Biochemist: The target is a delta glutathione S-transferase from Acrididae.

Target sequence: MPKLRLYHAEASPPCRTVRMVARTLGLELQLVDVDLLQNEHLKPQFLQMNPQHQVPLLDDNGFYLPESRAIIAYLVDNYAKDDSLYPRDPKKRATVNRMLFFDAGTLWMNYHIYQMPIFYGQPGDPEKQKKMLEAFALFDKLLEGKEWAAGSHVTIADYALAVTATSAQWSGVDLKVYDNVTRWLERTKEGITCFDEINNSSFAALKELLQKLKEKLAEMSVDK

Starting minibinder: SISPPELAENYRMLIKVLKRALRSPDAEMVYMTQLVIHFVRLSQMIHKISDDEENRNLNAMAEAAADGDYPALRRAITRYIRWLERELAKL

Structure prediction before any mutation:
């Protein structure tokens, strides 16, 4: 059994991607919580919701690897019993990679650019919102005629994209207008047996964040 | 979902914080306002609640704070307090 450590935050979407892939592979991760709070500022709490800068970080016996999408590829290549989640065949692998890069550069990116400033107290930007919705419309098109993001079988691309899609849903994006995305997401949630468990624990962490914010505001409400 | 007593408790707290923000120096007022906006938006997401007038007030405060327009921020905070007080009275 490899000794794998993941520096993570429970509310972090990309950290969920890594945890789900590791669980599917039967790998045991030692989870190390990273306190992204800095000196009682509200912004450090938002850094837990923006893991692109600090988490996830894999430690595989001194081999340190950031970037959730690189981490899951590494875990499959090194620890999976077969290559079904990340095929070695060059054409199948290119197809998985293209969907991982689409998630990182288009789907997740446009969601992140729109939504994270809002969590930090900035106004919603209609131009960024439009680009995010166009990214979901494009994703819907790319799913046409496919059961899974990269074709006929589940791969690590489905894990990454499903975390993006569910994060957007939680933030109020109406995915029901995207027929292929909706059908694919339902299939993916059923096909990844740990999906609900791991994603429900992230929702609980968001509720804890809300409670911490409430406590801080309550302290400020006392007139002294 | 959020219960009416808990919602009322939140509204009372927010009113107190925002009234204190209005009495604070500009930098502290901005910080306190941004914390309120973050709390309300996260609460809306978690509890699946939304109100168009509340959102207009949140956006006005967020824009004024981002622009460094402190008179506009104070007016936006005052409007949001009035909305909170009206909603609290219904509970």
């Amino acid at each position: 059994m490899p000794k794998l450590r993941l520096y993570h935050a429970e509310a972090s979407p990309p950290c969920r991607t890594v945890r789900m892939v590791a669980r599917t592979l039967g790998l045991e991760l030692q989870l190390v919580d990273v306190d992204l709070l800095q000196n009682e500022h509200l912004k450090p709490q938002f850094l837990q919701m923006n893991p692109q800068h600090q988490v996830p970080l894999l430690d595989d016996n001194g081999f340190y690897l950031p970037e959730s999408r690189a981490i899951i590829a590494y875990l499959v290549d090194n620890y999976a019993k077969d290559d079904s989640l990340y095929p070695r065949d060059p054409k199948k692998r290119a197809t998985v990679n293209r969907m991982l890069f689409f998630d990182a550069g288009t789907l997740w990116m446009n969601y992140h650019i729109y939504q994270m400033p809002i969590f930090y107290g900035q106004p919603g930007d209609p131009e960024k919102q439009k680009k995010m919705l166009e990214a979901f419309a494009l994703f819907d098109k790319l799913l046409e005629g496919k059961e899974w993001a990269a074709g006929s079988h589940v791969t690590i691309a489905d894990y990454a994209l499903a975390v993006t899609a569910t994060s957007a849903q939680w933030s109020g994006v109406d995915l029901k207008v995207y027929d292929n995305v909706t059908r694919w997401l339902e299939r993916t949630k059923e096909g990844i047996t740990c999906f609900d468990e791991i994603n429900n624990s992230s929702f609980a962490a968001l509720k804890e964040l809300l409670q911490k914010l409430k406590e801080k505001l309550a302290e400020m409400s006392v007139d002294k | 979902s959020i219960s009416p007593p808990e919602l009322a408790e939140n509204y009372r707290m927010l009113i107190k914080v925002l009234k204190r923000a209005l009495r604070s120096p500009d930098a502290e007022m901005v910080y306190m306002t941004q914390l309120v906006i973050h709390f309300v938006r996260l609460s809306q997401m978690i509890h699946k609640i939304s109100d168009d007038e509340e959102n207009r007030n949140l956006n006005a405060m967020a824009e004024a704070a981002a622009d460094g327009d402190y008179p506009a921020l104070r007016r936006a905070i005052t409007r949001y307090i009035r909305w909170l007080e009206r909603e609290l009275a219904k509970l």

All structures and binding effects here come from computation, not experiment.

What does N59E do to the binder?

Structural biologist: It gives a predicted gain and becomes the working design. On binder helix 3, N59 only grazes the target's loop residues P123 and G124. Glutamate rests against P123 and hydrogen-bonds to the G124 backbone, probably because its extra carbon provides the reach.

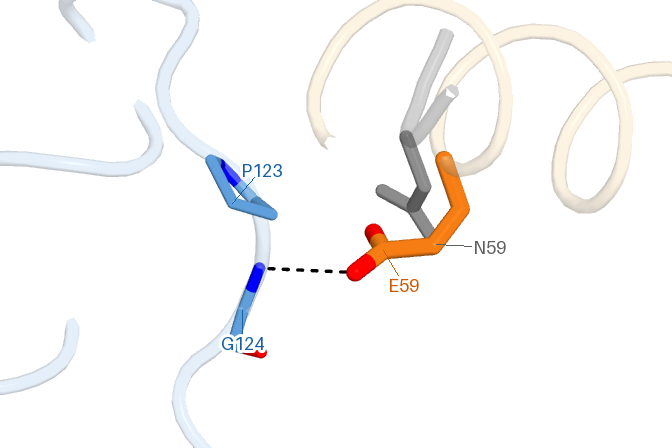
N59E, with the old side chain in gray, the new one in orange, and target P123 and G124 in blue. These views use one predicted model apiece and draw its polar contacts as dashes; the discussion ignores those that don't recur across predictions.

Biochemist: What about K48N+E63K?

Structural biologist: Predicted binding is about the same, so neither mutation is kept. Binder position 48 lies in a loop, with no lasting target contact as either residue. On helix 3, E63 leans on target P123, while lysine hardly meets it. Binder M45 also loses target S171, with no evident net cost.

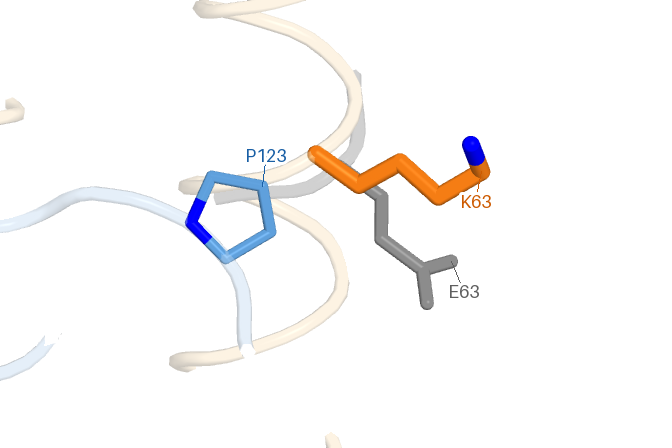
E63K beside target P123.

Biochemist: And A62Q?

Structural biologist: A predicted loss, so alanine stays. A62, on binder helix 3, fits against target Q122 and P123, whereas glutamine merely brushes target Q129. The binder shifts, its H38 losing target L213 and its R41 losing target I118. This suggests there is room only for a small side chain.

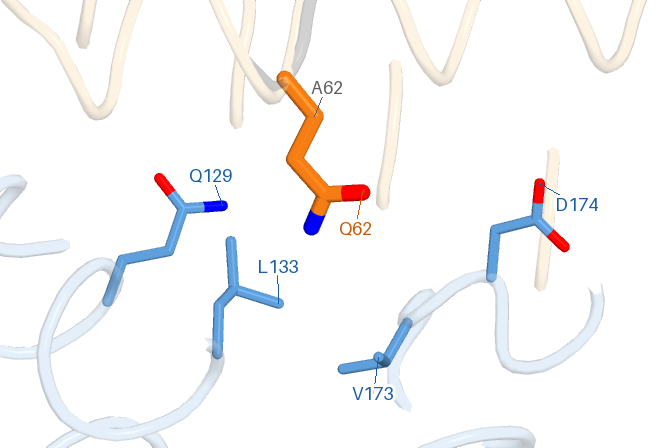
A62Q, with the old binder overlaid on the new pose, and target Q129, L133, V173 and D174.

Biochemist: How does R41M+A66G fare?

Structural biologist: This mutant shows a predicted loss and is dropped. R41, on binder helix 2, hydrogen-bonds to the backbone of target I118 and Q122. Methionine touches target I118 and G121 but cannot donate those bonds. On helix 3, glycine removes A66's contact with target P123, and binder E59 and A62 also lose contacts with that loop. Either mutation could be responsible.

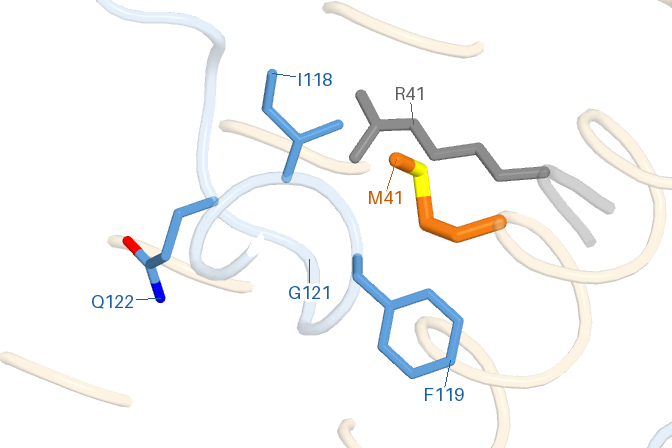
R41M with target I118, F119, G121 and Q122.

Biochemist: What happens with K16A?

Structural biologist: The prediction hardly moves, and the working design keeps lysine. Both side chains on binder helix 1 touch target S221, so lysine's length and charge seem to add little.

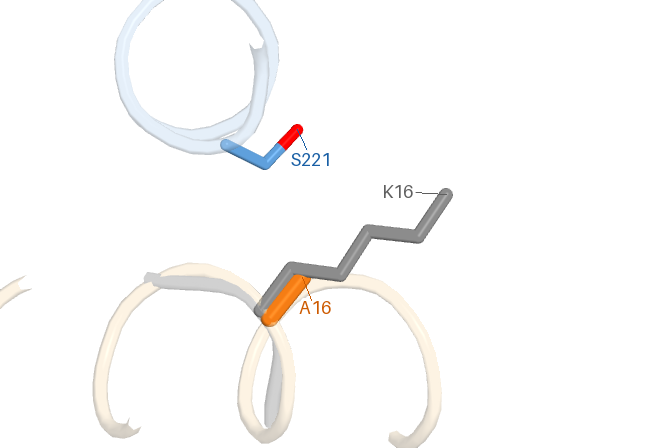
K16A next to target S221.

Biochemist: And L42F?

Structural biologist: No real change is predicted, so leucine remains. From binder helix 2, it contacts target L209 and L210. Phenylalanine also reaches target L206 and L213, but leucine may already cover this hydrophobic patch well enough.

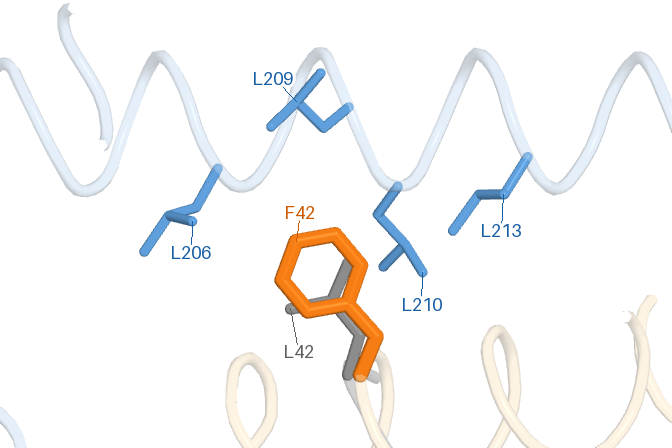
L42F among target L206, L209, L210 and L213.

Biochemist: What comes of E9D+I46K?

Structural biologist: A large predicted loss, and both are discarded. E9, on binder helix 1, forms a salt bridge with target K214. I46, on helix 2, nestles among target F203, L206, K207 and L210. The mutant cannot be placed reliably, so its contacts are unknown. Putting a positive charge in that mostly nonpolar patch is a likely cause, but the shorter aspartate could also weaken the salt bridge.

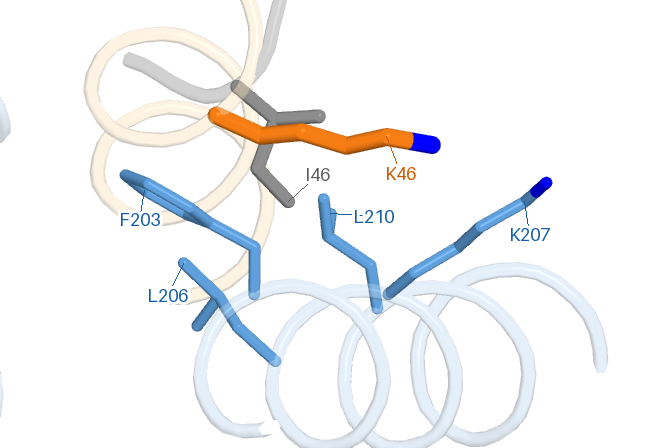
I46K with target F203, L206, K207 and L210.

Biochemist: How about R23W?

Structural biologist: It is essentially neutral in the prediction and isn't retained. R23, on binder helix 1, pairs with target D223 in the starting model, but in this comparison neither arginine nor tryptophan holds a consistent contact.

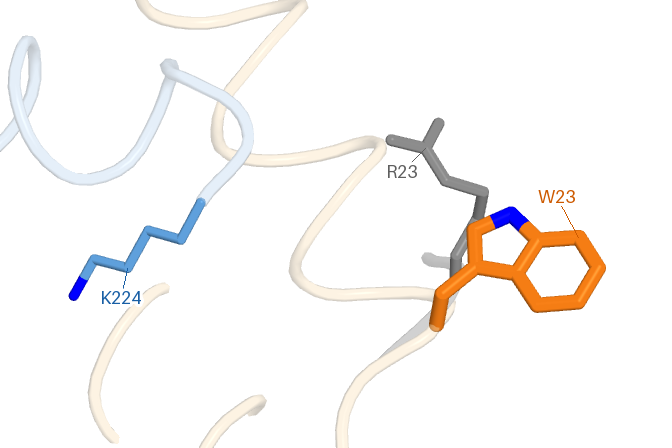
R23W shown with target K224.

Biochemist: What does S43W do?

Structural biologist: Predicted binding stays level, so serine stays too. Either residue on binder helix 2 lies against target L210. The big ring is accommodated but finds no additional partner.

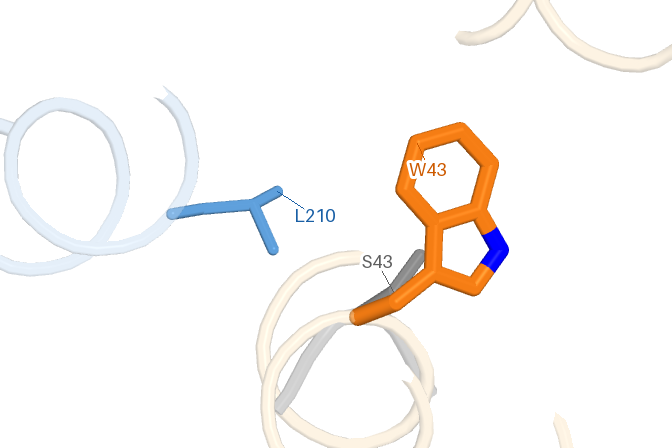
S43W beside target L210.

Biochemist: And N10D+Y31W?

Structural biologist: The pair makes little predicted difference and is left out. On binder helix 1, aspartate turns N10's hydrogen bond with target K214 into a salt bridge. On helix 2, tryptophan keeps Y31's contact with target M220 and adds target P44 and K216, while binder H38 picks up target L47. The contacts don't explain why these additions bring no benefit.

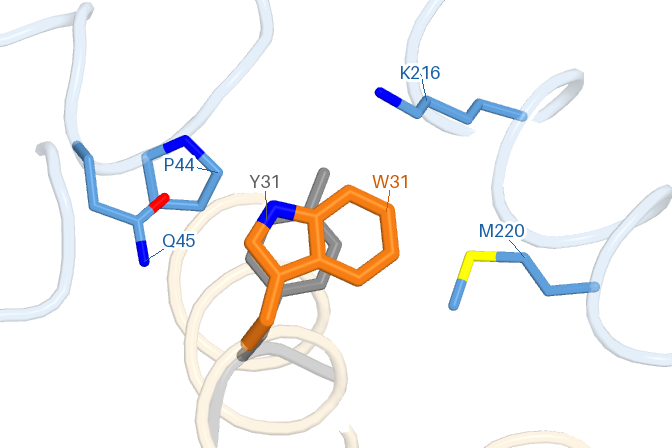
Y31W with target P44, Q45, K216 and M220.

Biochemist: What is the effect of K16G+E63R?

Structural biologist: A predicted gain, and both enter the working design. Glycine on binder helix 1 nearly gives up target S221. Arginine on helix 3 keeps the contact with target P123 and adds a hydrogen bond to the G124 backbone. Its long reach and hydrogen-bond donors seem the likelier explanation, though this mutant doesn't separate the two mutations. Charge alone probably isn't enough, since the mutant with lysine there was neutral.

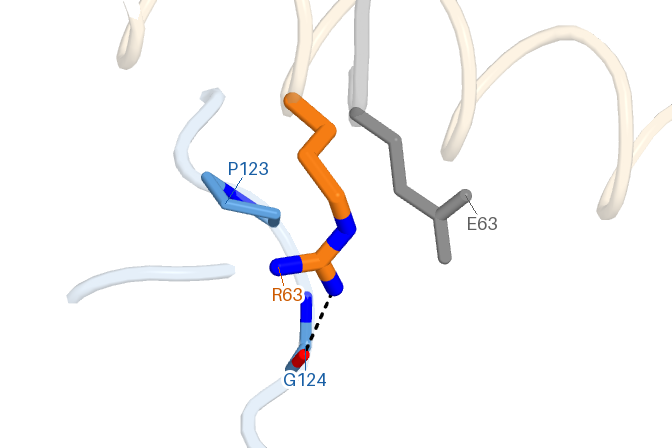
E63R beside target P123 and G124.

Biochemist: How does M13I+M45I compare?

Structural biologist: It yields a predicted gain, so both are carried forward. On binder helix 1, I13 meets target K214, L217 and A218, just as methionine does. On helix 2, I45 keeps target F119 and W170 but loses S171. Elsewhere, binder E9 and L42 add packing, while binder E6 and R23 lose salt bridges and R41 loses its hydrogen bond to target I118. The less flexible isoleucine may cost less to hold in place, but the contacts don't settle the cause, or which mutation matters.

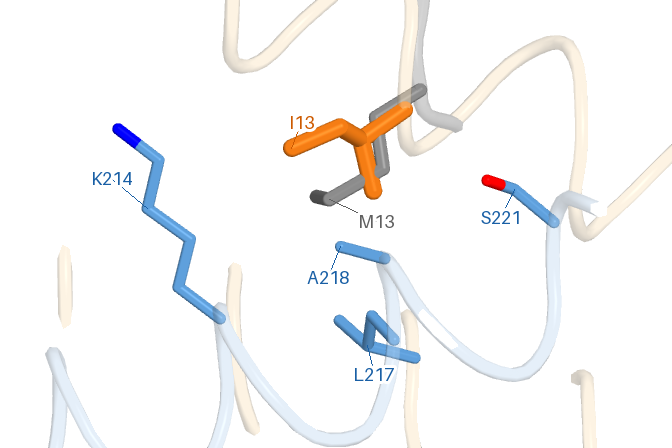
M13I with target K214, L217, A218 and S221.

Biochemist: What about A66G alone?

Structural biologist: The result is a predicted loss, so alanine is retained. Without its methyl group, this position on binder helix 3 no longer touches target P123, and glycine may also loosen the helix. A new contact between binder Y31 and target K43 doesn't compensate. A66G may therefore explain some of the loss with R41M+A66G.

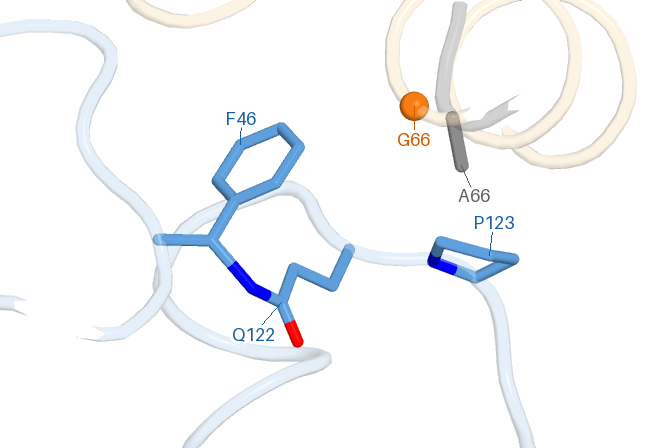
A66G with target F46, Q122 and P123.

Biochemist: And R63E?

Structural biologist: Reverting brings a predicted loss, and the working design keeps arginine. Glutamate on binder helix 3 still lies against target P123 but lacks the G124 backbone bond. Binder R23 regains its salt bridge with target D223, without making up the difference. This single mutation supports a contribution from R63 itself.

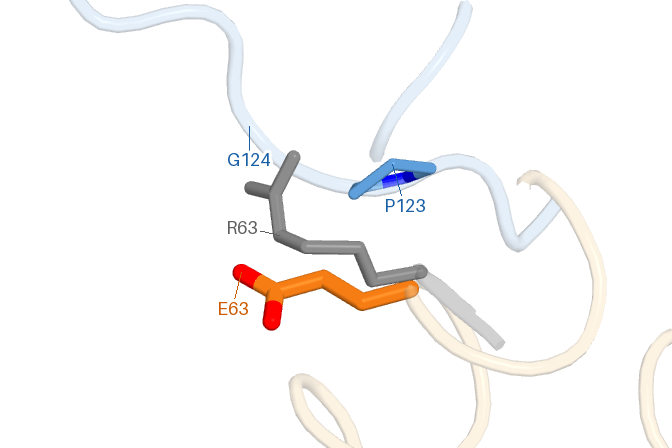
R63E next to target P123 and G124.

Biochemist: What happens with I37Q?

Structural biologist: It leads to a predicted loss, so isoleucine remains. Both residues on binder helix 2 touch target G121, so the contacts offer no clear reason. Perhaps a nonpolar side chain covers the glycine better than an amide that must shed water.

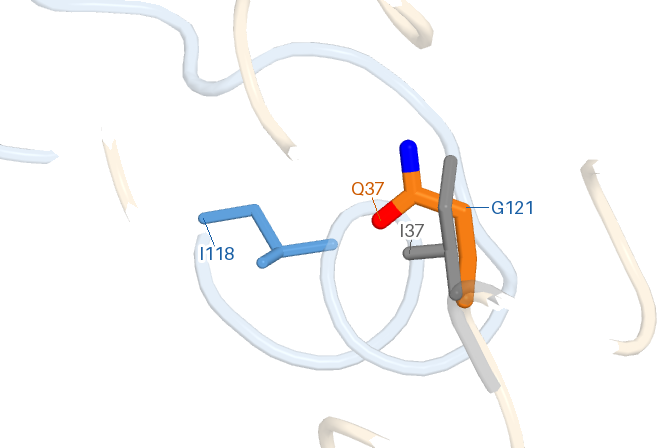
I37Q with target I118 and G121.

Biochemist: Which design is best overall?

Structural biologist: The one carrying M13I+K16G+M45I+N59E+E63R, a large predicted gain over the start, with a confidently modelled interface.

Its sequence: SISPPELAENYRILIGVLKRALRSPDAEMVYMTQLVIHFVRLSQIIHKISDDEENRNLEAMARAAADGDYPALRRAITRYIRWLERELAKL

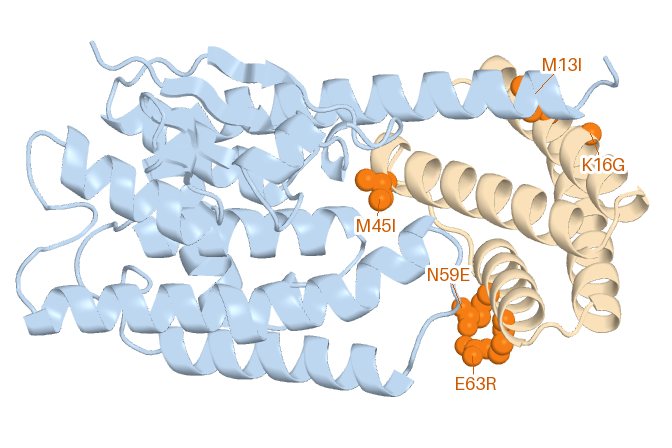
The whole final complex, with the target pale blue, the binder pale orange, and side chains that differ from the start as orange spheres.

Biochemist: So what does this target want from a binder?

Structural biologist: The predictions favor hydrophobic coverage of the target's helical stretch from F203 to M220, supplied by binder I13, V17, L35, F39, L42 and I46, with binder I45 against target F119 and W170. Binder E9 and N10 provide polar partners for target K214.

Around target I118 to G124, they favor close packing and hydrogen bonds to the backbone. On the binder, that means nonpolar I37, small alanines at 62 and 66, and long polar side chains, E59 and R63, reaching target G124. Binder H38 and R41 also sit here, though neither is tested alone.

They disfavor glutamine at binder 37 or 62, glycine at 66, glutamate at 63 and, probably, lysine at 46. Larger aromatics at 23, 31, 42 or 43 appear tolerated but bring no predicted gain in these mutants, even where they add contacts.